Biochemist: The target is an NlpC/P60 domain-containing protein: MKLTIGERIANAACEWLGTPYQNNAMVKGKGVDCSYLLVAAVVDSGLMNIADFNIENYSNEWHLHRSEEKYLKYVKQVADEVPFDDLRIGDFLLYQYGRCISHGAIYIGNNLVIHAFVDLGVILSSIDDVLFYDAKGKSRLRAVYRFRKGGK

The starting nanobody, numbered sequentially, is: QVQLQESGGGLVQPGGSLRLSCAASGFTGVVLSMSWVRQAPGEGREWVSDIKMIGDTTFYADSVKGRFTIARDNVKNTLYLLMDSLKSDDTAVYYCAREEVSLSGRGERIIHWGQGTQVTVSS

Modelled complex:
């Protein structure tokens, strides 16, 4: 039985469960942020190498202090936008907190996502969790992206 | 109360077959994988096979590949190990393990173990 590309991404991401949240980190079990969890899942699944993401060293990344700039940068390197109504395992879900897109999660099926959340680390959440809705009950989901074929 | 109950072990001659079962009950977490692990007398535990829930992906130790088949029945909430072409080296207590994550709390992994079932392959 052959795994889909998305299933490989989701399985790789699940190996990070319980990793504490830490900005600008990508060390399994020690620290990761929401953007670097995406990078880690794609790299750990064997779909791309870390070098393929054009990840800047720490000194160059100090100007990327806003989550939107960092998260969108990495998602767009590896994935194409897809419709909300065709959600599949391995898809990247992008959420707005505040003025811009500032959080992302990976769909793992059964209405569940995996994501790195501040103060909680890498956790599973239902896509219907209150975390993903504002105080008026409106969804924070803004886009869905899917890994593009042929990545190295 | 959570429970993993293995069954289907017994005494069998070399070349014979057995089917092990592991019935799961009382679990409320999200299952990530289920596994078979065996322990021969006086030895440490040896991983045999696992199945990951995403994609129902199966993996086998080299020592059992081609002879053993892991499968699950989601309706009965039961894991199986179909063992063919058994050898004396397969003699061990076989344990079922279930890796899951609670949706409440911090989402940490928990591995649950069954009590084990004895498989003896003797001429």
């Amino acid at each position: 039985m052959k795994l889909t590309i998305g299933e490989r991404i989701a399985n790789a991401a699940c190996e990070w469960l319980g990793t504490p949240y830490q900005n600008n980190a990508m060390v399994k079990g020690k620290g990761v942020d929401c953007s670097y969890l995406l990078v880690a899942a794609v790299v750990d699944s064997g779909l791309m190498n870390i070098a393929d993401f054009n990840i800047e060293n720490y000194s160059n990344e100090w100007h990327l202090h806003r989550s939107e700039e960092k998260y969108l940068k990495y998602v767009k390197q590896v994935a194409d936008e897809v419709p909300f109504d065709d959600l599949r395992i391995g898809d990247f879900l992008l959420y707005q907190y505040g003025r811009c897109i500032s959080h992302g999660a990976i769909y793992i099926g059964n209405n569940l996502v995996i994501h790195a959340f501040v103060d909680l680390g890498v956790i599973l959440s239902s896509i219907d969790d209150v975390l993903f809705y504002d105080a008026k009950g409106k969804s924070r989901l803004r886009a869905v992206y899917r890994f593009r074929k042929g990545g190295k | 109360q959570v429970q993993l109950q293995e069954s289907g072990g017994g005494l069998v001659q070399p070349g014979g077959s057995l089917r092990l079962s592991c019935a799961a009950s009382g679990f409320t977490g999200v299952v990530l994988s289920m596994s078979w692990v065996r322990q021969a007398p006086g030895e440490g535990r040896e991983w045999v096979s696992d199945i990951k829930m995403i994609g129902d992906t199966t993996f086998y130790a080299d020592s059992v590949k081609g002879r053993f088949t892991i499968a699950r029945d989601n309706v009965k909430n039961t894991l199986y190990l179909l063992m063919d072409s058994l050898k004396s080296d397969d003699t061990a207590v076989y344990y079922c393990a279930r890796e899951e994550v609670s949706l409440s709390g911090r989402g940490e992994r928990i591995i649950h173990w069954g009590q084990g079932t004895q498989v003896t392959v003797s001429s």

Structural biologist: All structures and outcomes here are computed predictions, untested by experiment.

Biochemist: Would K52N, in the binder's CDR2, disrupt binding?

Structural biologist: Yes, predicted binding suffers. Neither this candidate nor the starting design docks reliably, so contacts can't say why. The start remains our reference, the design each change builds on.

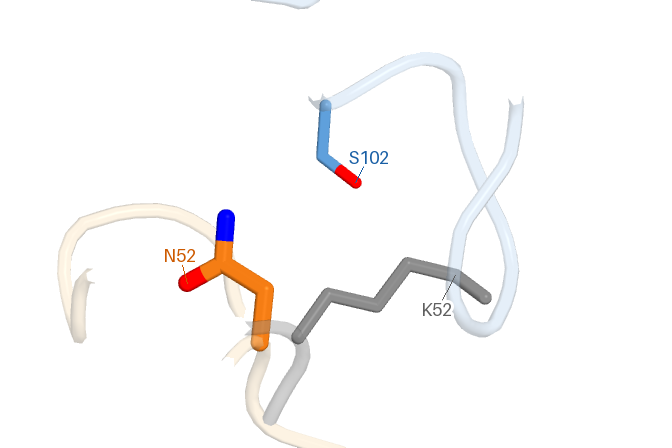
K52N near target S102, with the old binder overlaid on the new pose (old side chain gray, new orange, target blue). Throughout, dashed lines are the polar contacts of just the one model drawn; the discussion ignores those that don't recur across predictions.

Biochemist: Your verdict on I54N, also in CDR2: a help, a hindrance, or neither?

Structural biologist: A predicted hindrance. A hydrophobic side chain becomes polar, but without a trustworthy pose I can't tie that to any contact.

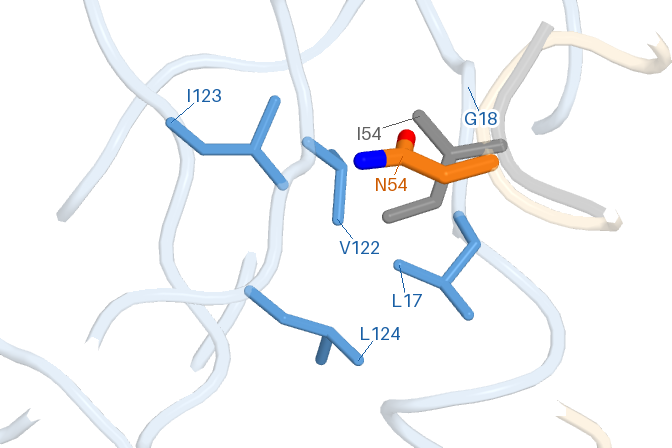
I54N with target L17, G18 and V122 to L124, the old binder overlaid on the new pose.

Biochemist: Should L32W/L103T be avoided?

Structural biologist: Yes, modelled binding drops. CDR1 gains bulk and CDR3 gains polarity, but the pose is still uncertain, and neither change can be blamed alone.

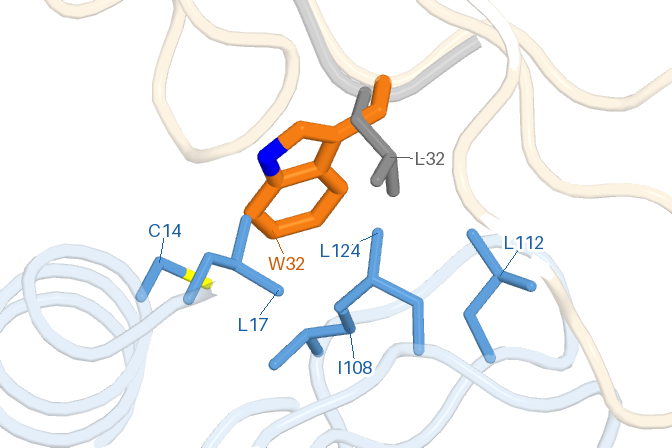
L32W with target C14, L17, I108, L112 and L124, the old binder overlaid on the new pose.

Biochemist: If the T57A variant were made, would it lose its grip?

Structural biologist: No, its predicted grip tightens greatly, and it becomes the reference. A definite pose emerges, with A57 in CDR2 resting against target L3. A small methyl group plausibly suits that leucine better than threonine's branched, polar side chain.

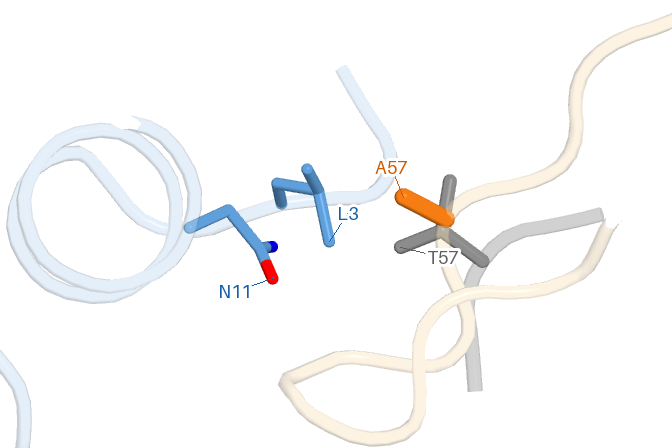
T57A with target L3 and N11.

Biochemist: Would adding S104R in CDR3 disrupt binding?

Structural biologist: No, it enhances predicted binding, so we keep it. Serine has no stable partner, whereas arginine forms a salt bridge with target D129. Its reach and positive charge probably explain the gain.

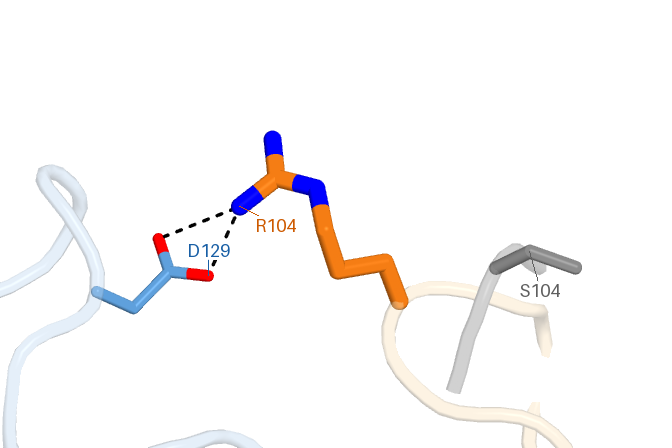
S104R with target D129, the old binder overlaid on the new pose.

Biochemist: Is S102P, in the same loop, a help, a hindrance, or neither?

Structural biologist: A help, by prediction, and it joins the reference. Neither residue holds a lasting target contact, so contacts don't explain it. Proline may stiffen CDR3 in a useful shape.

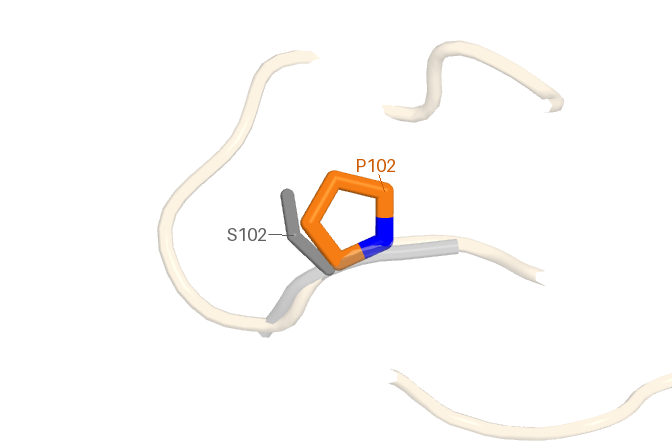
S102P, with no target residue close enough to draw.

Biochemist: Should I54F be avoided?

Structural biologist: Yes, computed binding drops sharply. In the reference, I54 nestles among target E7, A10, N11, I89 and I108, and its backbone hydrogen-bonds to N11. With phenylalanine, no reliable pose remains, suggesting that the ring is too bulky for this site.

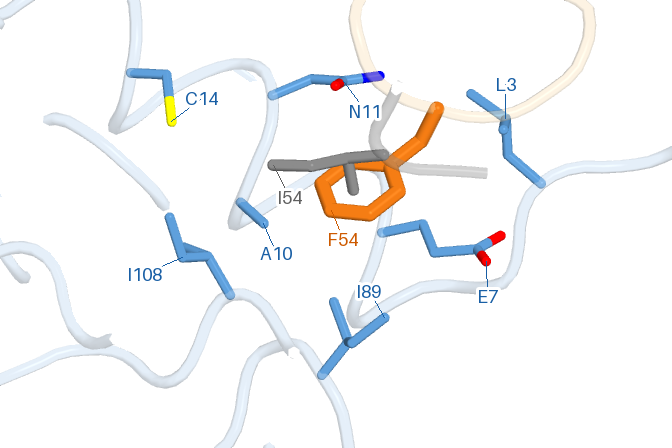
I54F with target E7, A10, N11, I89, I108 and their neighbors.

Biochemist: Would a G107S variant lose its grip?

Structural biologist: Yes, its grip is expected to loosen. G107 in CDR3 makes a backbone-to-backbone hydrogen bond with target G18. Serine instead leans on target L17, while binder V101 loses its contact with that leucine. Glycine's size or flexibility may be what lets the backbones meet.

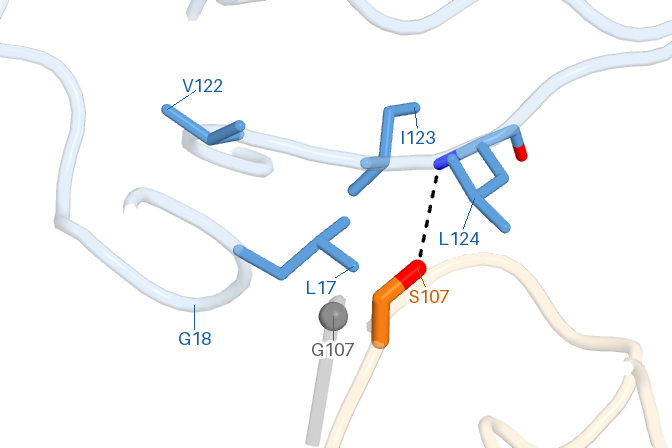
G107S with target L17, G18 and V122 to L124.

Biochemist: Would K52F disrupt binding?

Structural biologist: Yes, severely, in the prediction. K52 forms a salt bridge with target E15, which phenylalanine cannot do. The candidate docks differently, with F52 against target Y97 and G98. I infer that the charge pair helps position the binder.

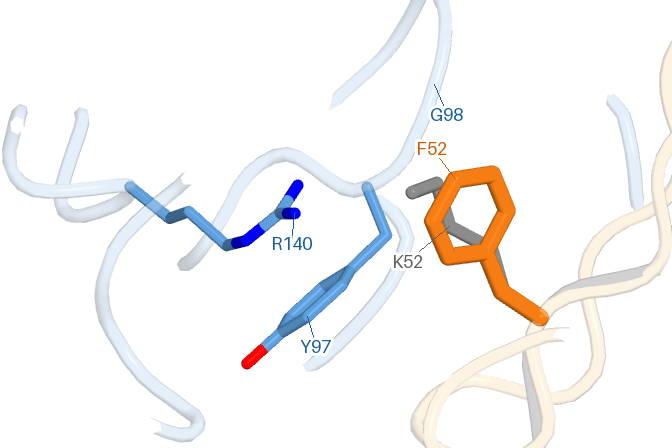
K52F with target Y97, G98 and R140, the old binder overlaid on the new pose.

Biochemist: What is your verdict on L103V?

Structural biologist: Neither help nor hindrance, really: predicted binding is about the same, and the reference keeps leucine. L103 lies against target L112, L124 and S125, while the shorter valine has no consistent partner. Those contacts seem dispensable here.

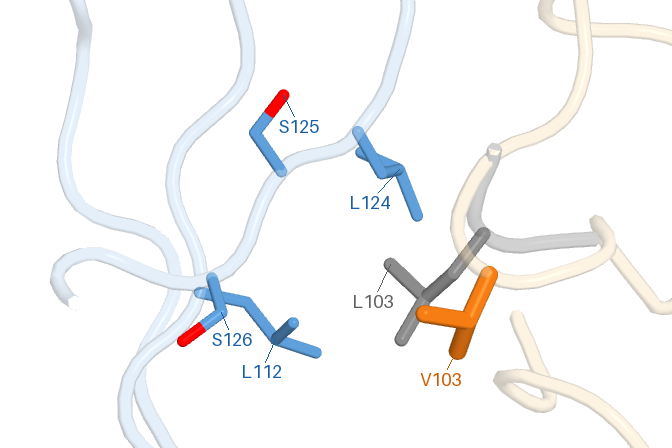
L103V with target L112, L124, S125 and S126.

Biochemist: Should G55N in CDR2 be avoided?

Structural biologist: Yes, modelled binding falls steeply. G55 only grazes target L3 and E7, yet with asparagine the pose becomes uncertain. Such light contacts hardly explain the loss; perhaps there is no room for a side chain, or the turn needs glycine.

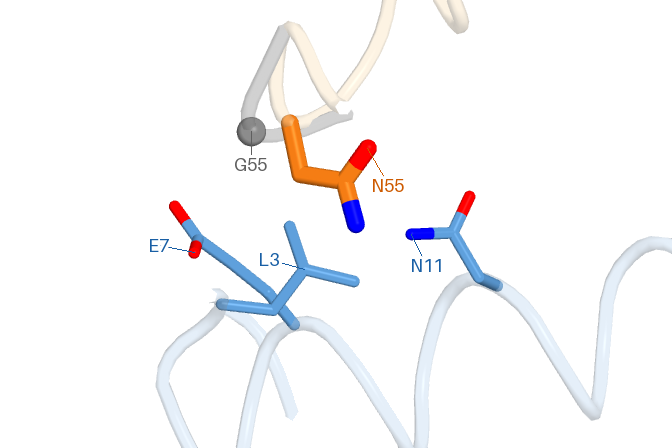
G55N with target L3, E7 and N11, the variant overlaid on the earlier pose.

Biochemist: With R106G in CDR3, would the binder lose its grip?

Structural biologist: Yes, its computed grip loosens. R106 hydrogen-bonds to the backbone of target D119, whereas glycine merely brushes target G18, L120, V122 and I123. Binder L103 also loses contact with target L112, and binder G107 its bond to G18, so arginine may hold the surrounding loop in place.

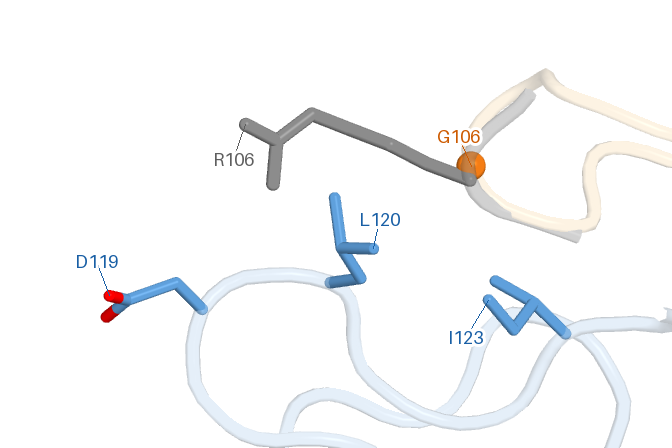
R106G with target D119, L120 and I123.

Biochemist: Would V30K in CDR1 disrupt binding?

Structural biologist: Yes, predicted binding is badly disrupted. V30 sits against target L112 and L124, and lysine keeps only L124. The pose shifts, separating binder I54 from target I108 and binder L103 from L124, and breaking binder R109's hydrogen bond to the backbone of target C14. A charge probably fits poorly on this greasy patch.

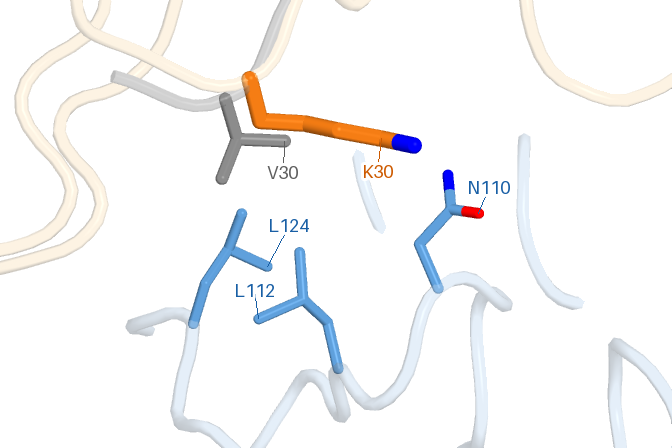
V30K with target N110, L112 and L124.

Biochemist: And L32I/I111K: a help, a hindrance, or neither?

Structural biologist: A predicted help, and both enter the reference. L32 rests on target L17, while isoleucine only skims target L17 and L124. Position 111 in CDR3 has no persistent target contact either way. Binder R104 regains its salt bridge with target D129, which had evidently lapsed. That may contribute, but I can't credit either change separately.

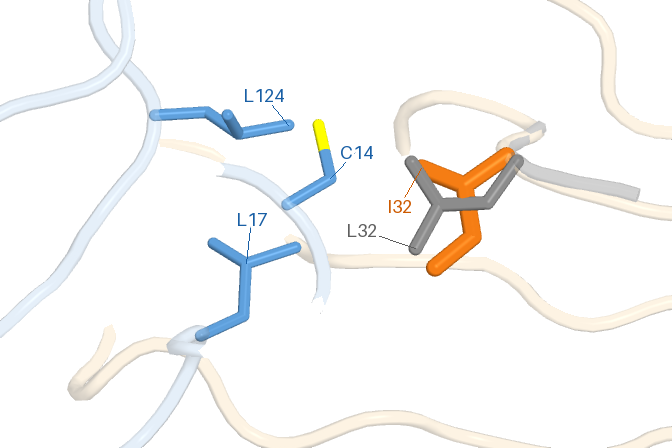
L32I with target C14, L17 and L124.

Biochemist: Should L103V/R109S be avoided?

Structural biologist: Yes, expected binding drops. Position 103 trades target L124 for L112 while keeping S125. R109 in CDR3 hydrogen-bonds to the backbones of target C14 and E15 and lies against E15; serine does neither. Binder R106 and G107 lose their hydrogen bonds too, although R104 gains a backbone bond with target L124. Since L103V alone is neutral in an earlier reference, R109S is the likelier cause.

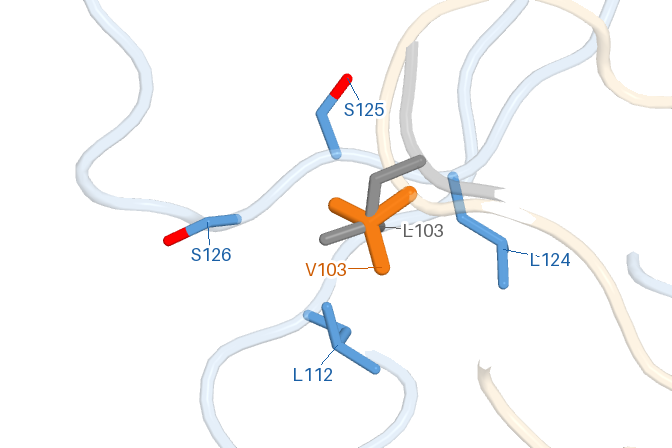
L103V with target L112 and L124 to S126.

Biochemist: Which design comes out best overall?

Structural biologist: The one carrying L32I/T57A/S102P/S104R/I111K, with a confidently modelled interface and far better predicted binding than the start: QVQLQESGGGLVQPGGSLRLSCAASGFTGVVISMSWVRQAPGEGREWVSDIKMIGDATFYADSVKGRFTIARDNVKNTLYLLMDSLKSDDTAVYYCAREEVPLRGRGERIKHWGQGTQVTVSS

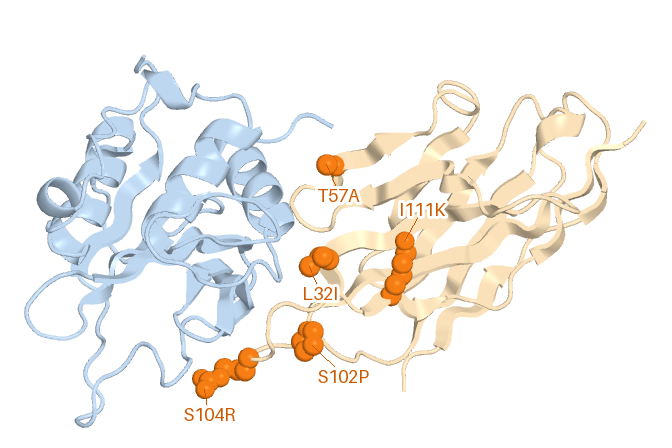
The whole final complex, target pale blue and binder pale orange, with side chains that differ from the start as orange spheres.

Biochemist: So what does this target want from a binder?

Structural biologist: The predictions favor modestly sized aliphatic side chains on two surfaces. In CDR2, I54 fits between target I108 and the helix bearing E7, A10 and N11, while A57 meets target L3. Binder V30, V101 and L103 cover the target's L17, L112 and L124 patch, with valine tolerated at 103.

They also favor long, positive side chains with specific partners: binder K52 and R104 for target E15 and D129, and binder R106 and R109 for the target backbone at D119 and at C14 and E15, respectively. Binder G107 pairs with the backbone of target G18, and proline at 102 seems to help indirectly.

They argue against a charge at binder position 30, phenylalanine at 52 or 54, replacing the glycines at 55 and 107, and shortening the arginine at 106 or, probably, 109.